Researcher: The target is rhodanese from Ligilactobacillus salivarius: MFFTNFFSKTPTITTDKLAELLAKKTPITVLDVRTPPEFHTAHLPNVRNYPLVQIDSYSNSKKNRIYLISQSGKRSEEAAKILRNKGYKAINVKGGLDSWTGKLEHDK

The starting binder is a nanobody, numbered sequentially rather than by an antibody scheme: QLQLVESGGGLVQAGGSLRLSCTASGSTDNMGWFRQGPGKEREFVAVIFLSTGLTYYVDSVKGRFTISRDNAKNTLYLQMNSLKSEDTAVYYCAAQDSSDTDATYWGKGTRVTVSS

Computed backbone of the complex, before any changes:
Amino acid sequence: MFFTNFFSKTPTITTDKLAELLAKKTPITVLDVRTPPEFHTAHLPNVRNYPLVQIDSYSNSKKNRIYLISQSGKRSEEAAKILRNKGYKAINVKGGLDSWTGKLEHDK
Amino acid sequence: QLQLVESGGGLVQAGGSLRLSCTASGSTDNMGWFRQGPGKEREFVAVIFLSTGLTYYVDSVKGRFTISRDNAKNTLYLQMNSLKSEDTAVYYCAAQDSSDTDATYWGKGTRVTVSS
Repeated sequence: MFFTNFFSKTPTITTDKLAELLAKKTPITVLDVRTPPEFHTAHLPNVRNYPLVQIDSYSNSKKNRIYLISQSGKRSEEAAKILRNKGYKAINVKGGLDSWTGKLEHDK
Repeated sequence: QLQLVESGGGLVQAGGSLRLSCTASGSTDNMGWFRQGPGKEREFVAVIFLSTGLTYYVDSVKGRFTISRDNAKNTLYLQMNSLKSEDTAVYYCAAQDSSDTDATYWGKGTRVTVSS
């Protein structure tokens, strides 16, 4: 096995494109790789928190695209590289929540 | 421009150990090691991720090589134990720029020769 994906370009989408995808009825998989405290403070609706420190243990179908988001896009880039090296169709959300202009949920 | 300087290469007997170092001129994201053996293409050896500290290795070096970094010194290390003649190569440090996650920077390399 060669691990060249660690240093090659990671596929990305913009936050605008992510918003379009989330508005559709077809479900997509989005993982927020921030820490649980960051997530609970404010996060996208209907998005799973899967912290970066746990990303190596992620297990699911490799047939579907997985979109990864973090605060600035840096931590989610790392997560995407890790998952892509494992064979997942992982895509980084460019600019992260810093670029997000839509609604956010706040956990109680 | 991010610059990477490797050191620690040399001649060593099979079964021996060497420690490679790579010092970066500025902040980096992920860092790793590649190597190029005689007549071969450059191949991945190891990576260490900045945020998690997770490490990954090519199968041929697992259990023998350890990648680590000292963030305060901007320095990446490769501890190479139980060296084999097949490990003979020029070892290159690689790093991603903290401001551009798509850009990869390379050192000039350090030569490791393992004699049998």

Where do they meet?

Modeller: The site combines a target loop carrying F6, F7 and K9 with a helical surface, where hydrophobic L52 and I82 lie among D56, K74, E78, K81 and N85. All structures and binding effects discussed here are computed, not observed.

Researcher: Binder T52 rests against target L52 and hydrogen-bonds to target E78 through both backbone and side chain. Would T52A change predicted binding?

Modeller: Yes, it is predicted to strengthen it, so this becomes the parent sequence, on which new mutations are made. Alanine loses only the side-chain bond, while binder L50 gains a backbone bond to E78. The loop may settle better in this setting.

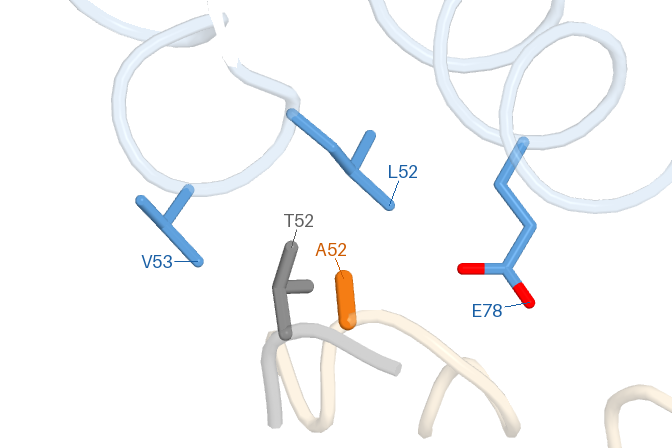
T52A near target L52, V53 and E78, with the old side chain gray, the new orange and target residues blue. Only one of the repeated predictions is pictured each time, with dashes for its possible hydrogen bonds; a bond that most other predictions lack is treated as absent in the text.

Researcher: Binder D29 now lies near target E77 and E78, both negative like itself. Is the D29S variant predicted to be tighter or looser than the parent sequence?

Modeller: Much tighter in the prediction, and it is carried forward. Serine makes no steady contact, and binder L50 and A52 lose their backbone bonds to E78. Reduced repulsion may contribute here, though it need not be the whole explanation.

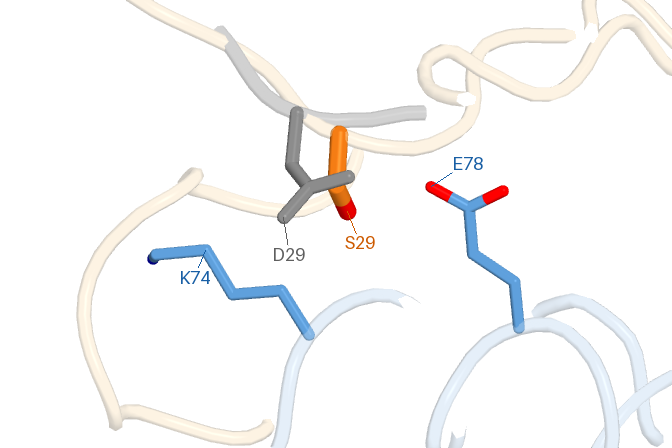
D29S with target K74 and E78.

Researcher: Binder A52 touches target L52, while binder D102 lies against target K9 and near E77. How do the predictions sort A52T+D102G: stronger, weaker or unchanged?

Modeller: Much weaker, as modelled. Threonine still touches L52 and glycine has no lasting contact, but the pair cannot tell us which mutation is responsible.

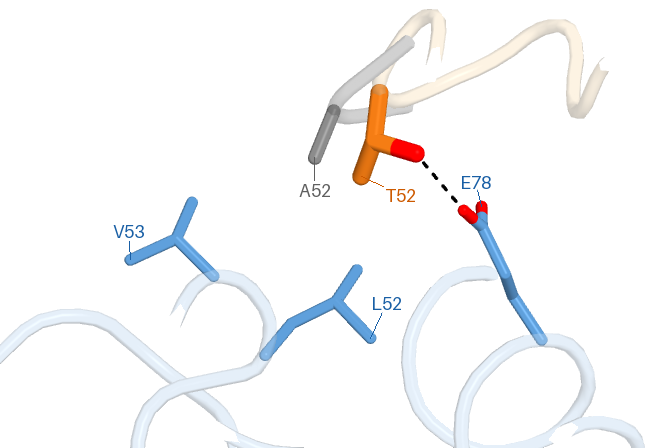
A52T with target L52, V53 and E78.

Researcher: Is A52T alone, at that same contact with target L52, expected to bind more tightly than the parent sequence?

Modeller: No, predicted binding is far weaker, so this mutation suffices for a large loss. Threonine touches L52 without regaining its bond to target E78. Its hydroxyl may be poorly accommodated without a partner.

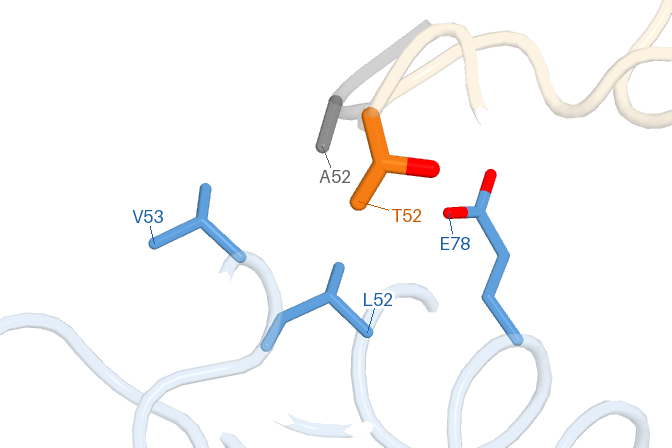
A52T beside target L52, V53 and E78.

Researcher: Would D102G alone, removing the aspartate beside target K9 and E77, alter predicted binding?

Modeller: Essentially no, so the parent sequence stays. Glycine gives up those contacts, and binder F44 picks up target F3. The aspartate seems dispensable, perhaps because attraction to K9 and repulsion from E77 offset each other.

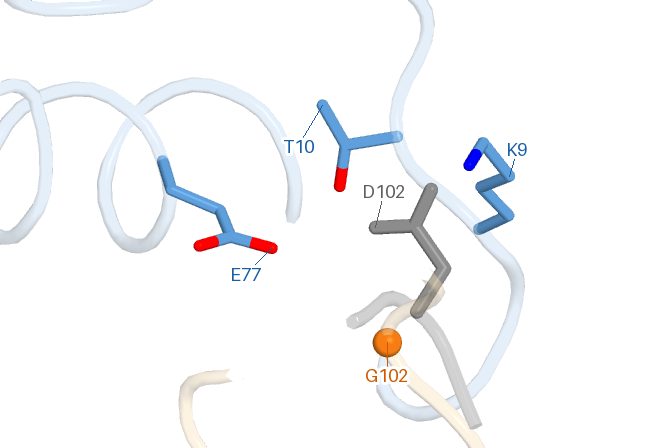
D102G with target K9, T10 and E77.

Researcher: Binder N30 hydrogen-bonds to the backbone of target F6 and leans on F7. Is N30G modelled as tighter or looser?

Modeller: Looser, by prediction. Glycine only grazes F7, and the lost bond and packing probably outweigh a new contact between binder L54 and target L52.

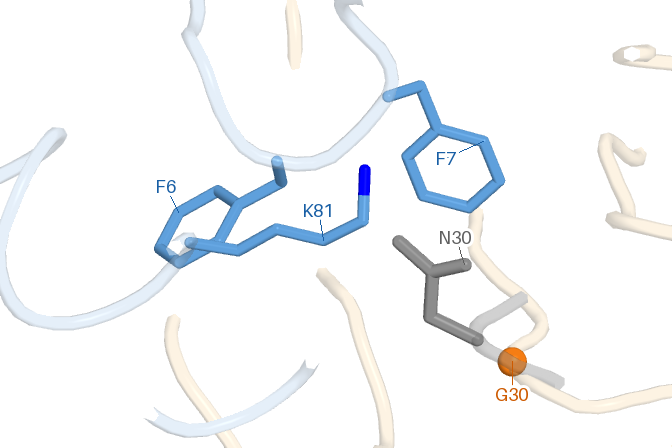
N30G with target F6, F7 and K81.

Researcher: Binder F49 nestles among target F6, E78, K81 and I82. Does F49H count as a stronger, weaker or unchanged predicted binder?

Modeller: A far weaker predicted binder, with no reliable bound arrangement. Histidine is smaller and more polar, so it probably cannot replace a hydrophobic ring spanning the target's loop and helix.

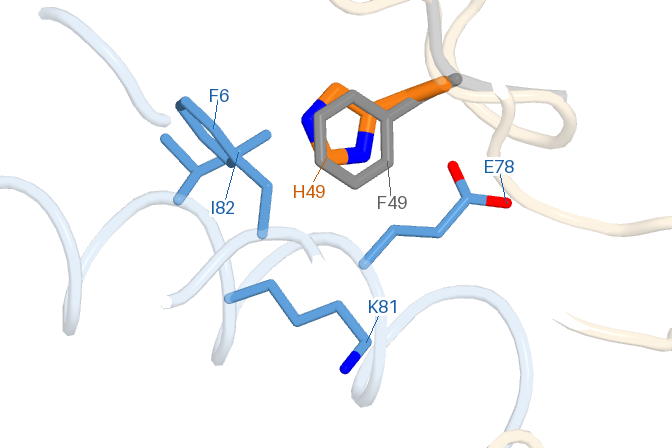
F49H laid onto the earlier design's pose, with target F6, E78, K81 and I82.

Researcher: N30D+L50I changes the asparagine at target F6 and F7 and a leucine that skims target E78. Is it predicted to bind more tightly?

Modeller: No, less tightly in the model. Binder D30 keeps F7 and forms salt bridges with target K74 and K81, but loses the F6 backbone bond and sits near negative E78. Binder I50 hardly reaches the target, and binder Y56 switches its hydrogen bond from target D56 to N85. Neither mutation can be singled out, but new salt bridges evidently guarantee no gain.

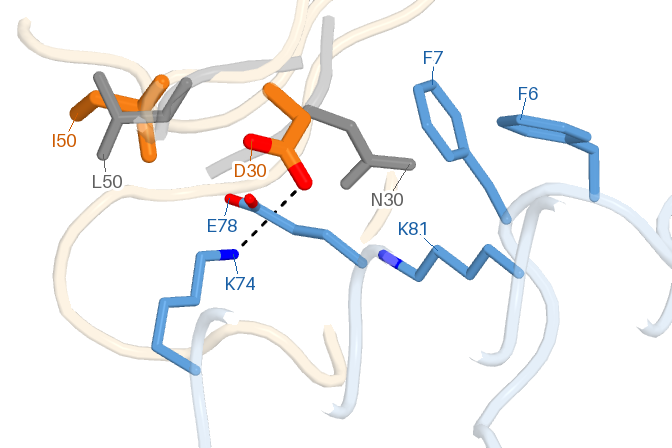
N30D+L50I with target F6, F7, K74, E78 and K81.

Researcher: Binder S29 has no steady partner, while binder T104 touches target F7 and bonds to its backbone. Would S29D+T104V shift predicted binding?

Modeller: No, it is expected to stay about the same, and the variant is not kept. Valine retains the F7 packing without the bond, and aspartate sits near target E78. Valine might offset a cost of restoring the charge, but the contacts do not settle this.

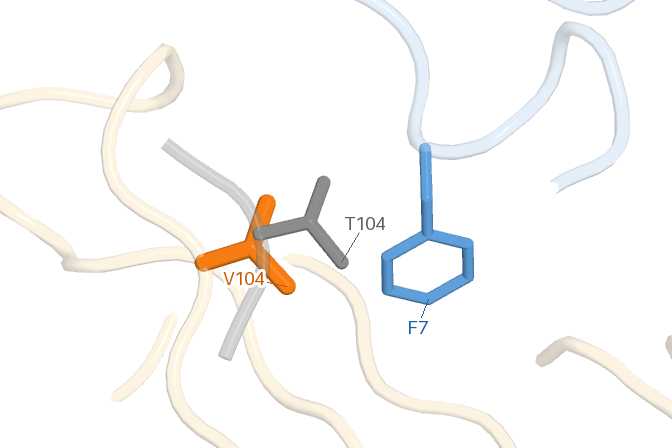
T104V with target F7.

Researcher: F49S+A52I replaces the ring among target F6, E78, K81 and I82 and the alanine on target L52. Is computed binding tighter or looser?

Modeller: Computed binding is much looser, and the binder cannot be placed with confidence. Losing the ring is a plausible cause, although either mutation could contribute.

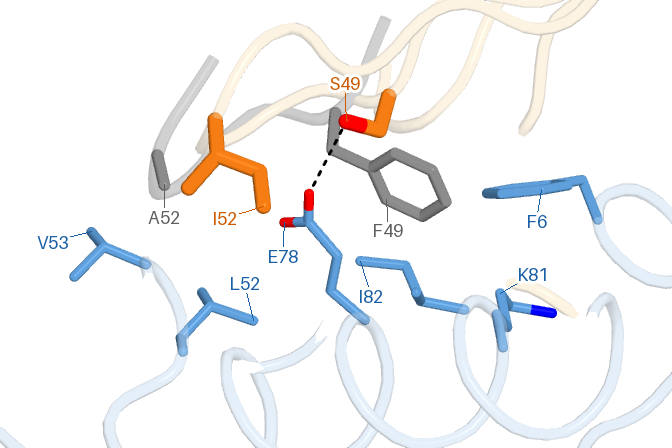
F49S+A52I with target F6, L52, V53, E78, K81 and I82.

Researcher: F49N+S51F changes that same ring and a serine whose backbone and hydroxyl both bond to target E78. Is the prediction stronger, weaker or no change?

Modeller: Far weaker predicted binding, without a trustworthy pose. Asparagine offers little hydrophobic surface and phenylalanine has no hydroxyl, so both positions may suffer.

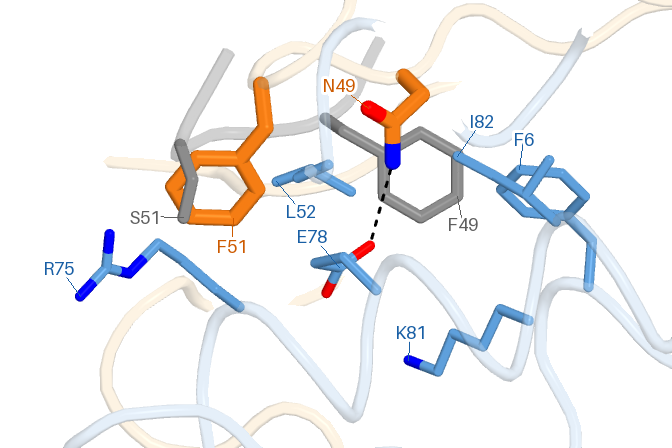
F49N+S51F with target F6, L52, R75, E78, K81 and I82.

Researcher: Binder F49 spans target F6 and the helix, whereas binder D100 has no stable contact. Is F49L+D100R expected to bind more tightly?

Modeller: No, it is expected to bind far less tightly. Leucine keeps target F6 and I82 but loses E78 and K81, arginine finds no partner, and neighbouring contacts rearrange. Hydrophobicity alone may be insufficient at binder position 49, though the charge reversal could also matter.

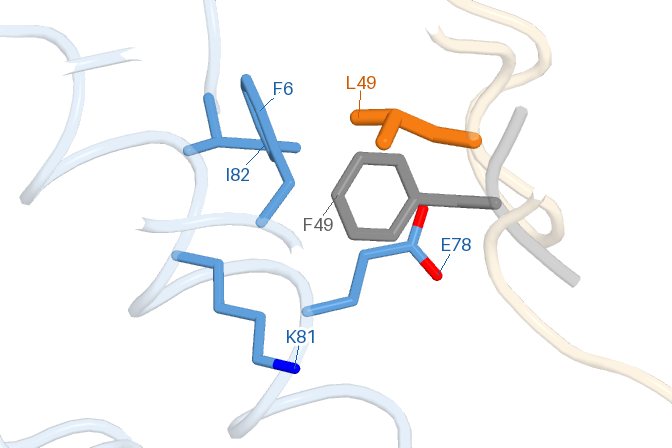
F49L with target F6, E78, K81 and I82.

Researcher: Binder Y56 lies against target F6, D56 and I82, hydrogen-bonding to that aspartate, and binder S98 brushes target K74. Would Y56F+S98T make a predicted difference?

Modeller: Essentially none is predicted, so the parent sequence stands. Phenylalanine preserves the packing, and threonine still only brushes K74. The tyrosine's hydrogen bond appears to add little in this pose.

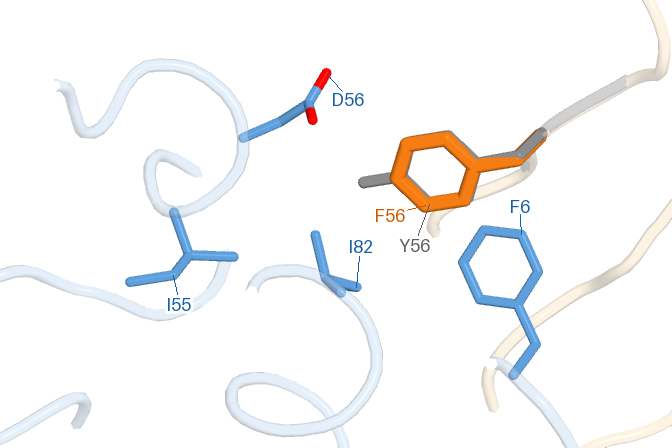
Y56F with target F6, I55, D56 and I82.

Researcher: Is F49V, again replacing the ring against target F6, E78, K81 and I82, a tighter or looser predicted binder?

Modeller: Much looser by prediction, with no dependable placement. Valine is hydrophobic, but probably too short to fill the ring's space.

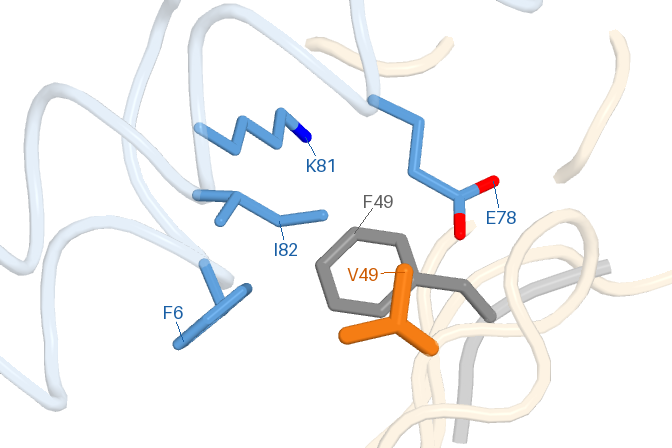
F49V with target F6, E78, K81 and I82.

Researcher: A52I enlarges the binder side chain touching target L52. Which predicted bin does it fall into: stronger, weaker or unchanged?

Modeller: Weaker, by a large predicted margin. Isoleucine reaches target V53 as well as L52, but binder S51 loses its backbone bond to target E78. The added bulk may displace the binder loop.

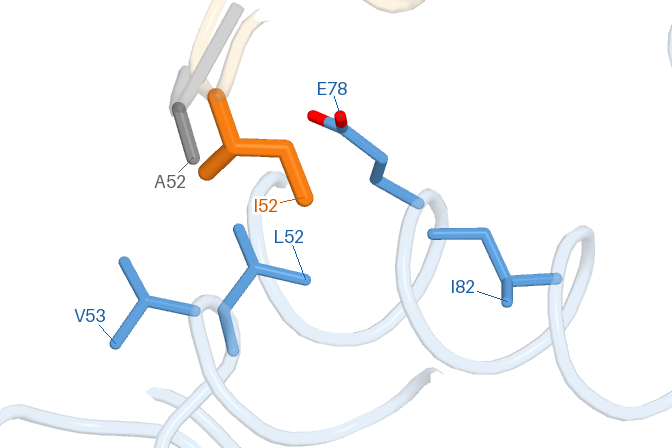
A52I with target L52, V53, E78 and I82.

Researcher: Binder G32 scarcely meets target F7, while binder T104 contacts both its ring and backbone. Is G32V+T104A modelled to bind more tightly?

Modeller: No, modelled binding is far weaker. Valine touches target F6 and F7, and alanine keeps F7 without the hydrogen bond. The pose shifts, and binder F34 and V47 lose F7. Valine may crowd the space for the target's rings, though its effect is not isolated.

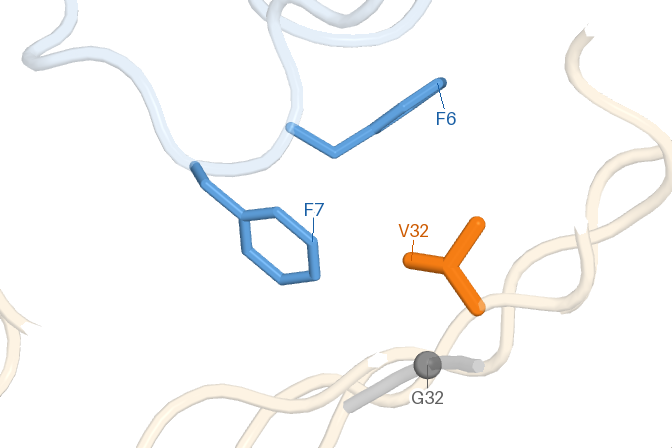
G32V with target F6 and F7.

Researcher: Binder N30 engages the backbone of target F6 and touches F7, and binder A52 touches target L52. Would N30D+A52T alter predicted binding?

Modeller: Yes, it is predicted to bind more strongly and becomes the parent sequence. In a shifted pose, binder D30 keeps only F7, and binder T52 packs against and hydrogen-bonds to target E78. Binder F34 gains target F6, binder L54 takes over target L52, and binder Y56 bonds to target N85 instead of D56. A52T alone and N30D with L50I are both unfavorable, so the benefit seems to depend on context, perhaps because this pose gives threonine's hydroxyl a partner.

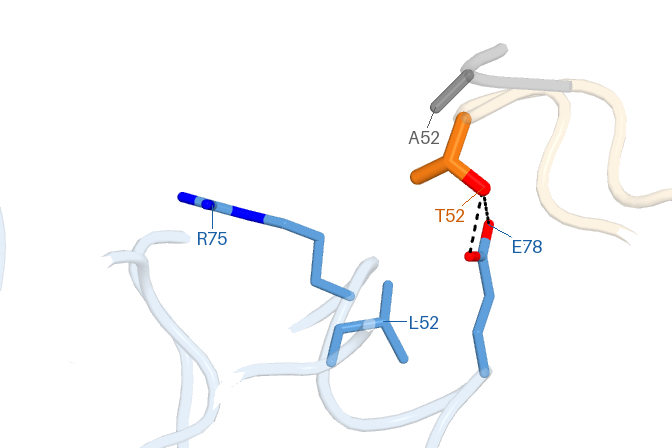
A52T with the old binder laid onto the new pose, showing target L52, R75 and E78.

Researcher: Binder F49 now touches target F6, E78 and I82, and binder Y56 touches target F6, D56, I82 and N85. Is F49W+Y56L predicted to be tighter or looser?

Modeller: Far looser in the prediction, and no convincing complex emerges. Tryptophan may be too large, leucine may cover too little surface, or both.

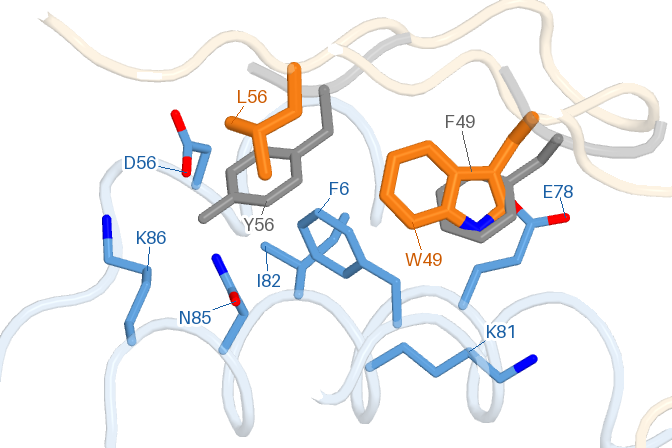
F49W+Y56L with target F6, D56, E78, K81, I82, N85 and K86.

Researcher: T52I replaces the threonine bonded to target E78. Is computed binding stronger, weaker or unchanged?

Modeller: Computed binding is weaker. Isoleucine contacts target L52 instead, binder D30 gains a salt bridge with target K74, and binder S51 regains its backbone bond to E78. These apparently do not compensate for losing threonine's hold on E78.

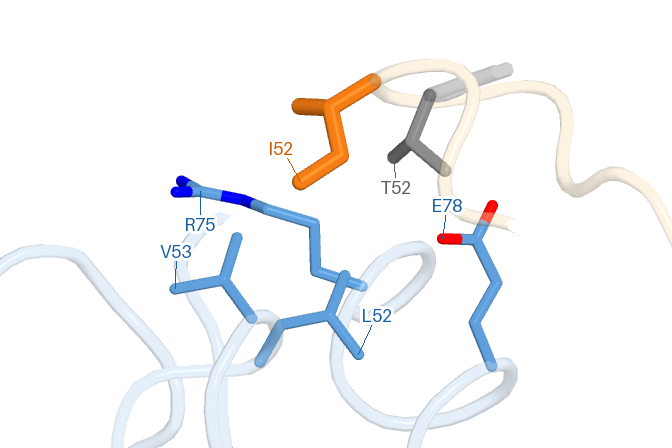
T52I with target L52, V53, R75 and E78.

Researcher: Which design comes out best overall?

Modeller: The one carrying D29S+N30D relative to the start, with binder position 52 back at threonine. It is predicted to bind far more strongly than the starting nanobody, with a confidently modelled interface.

Its sequence is: QLQLVESGGGLVQAGGSLRLSCTASGSTSDMGWFRQGPGKEREFVAVIFLSTGLTYYVDSVKGRFTISRDNAKNTLYLQMNSLKSEDTAVYYCAAQDSSDTDATYWGKGTRVTVSS

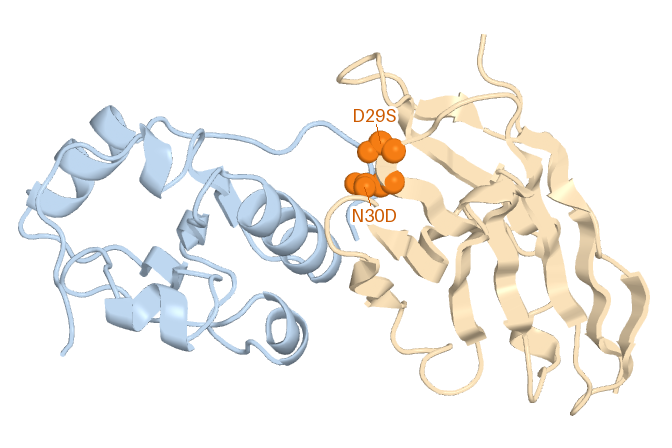
The whole final complex, with the target pale blue, the binder pale orange and side chains that differ from the start as orange spheres.

Researcher: What does this target want from a binder?

Modeller: The predictions favor a largely hydrophobic cradle for target F6 and F7, built from binder F34, F44, V47, A94, Q96 and T104, with G32 probably leaving room. Binder F49 and Y56 link target F6 to I82 on the helix. Phenylalanine at 49 is the clearest preference, since every variant replacing it fares much worse, while 56 appears to accept either tyrosine or phenylalanine in the earlier pose.

Around that core, they favor neutral serine at binder position 29, and D30 together with a T52 that bonds to target E78. With binder N30, alanine is preferred at 52. They disfavor isoleucine at 52 and glycine at 30, and they suggest judging polar contacts in the context of the whole pose, since an added salt bridge can accompany weaker predicted binding.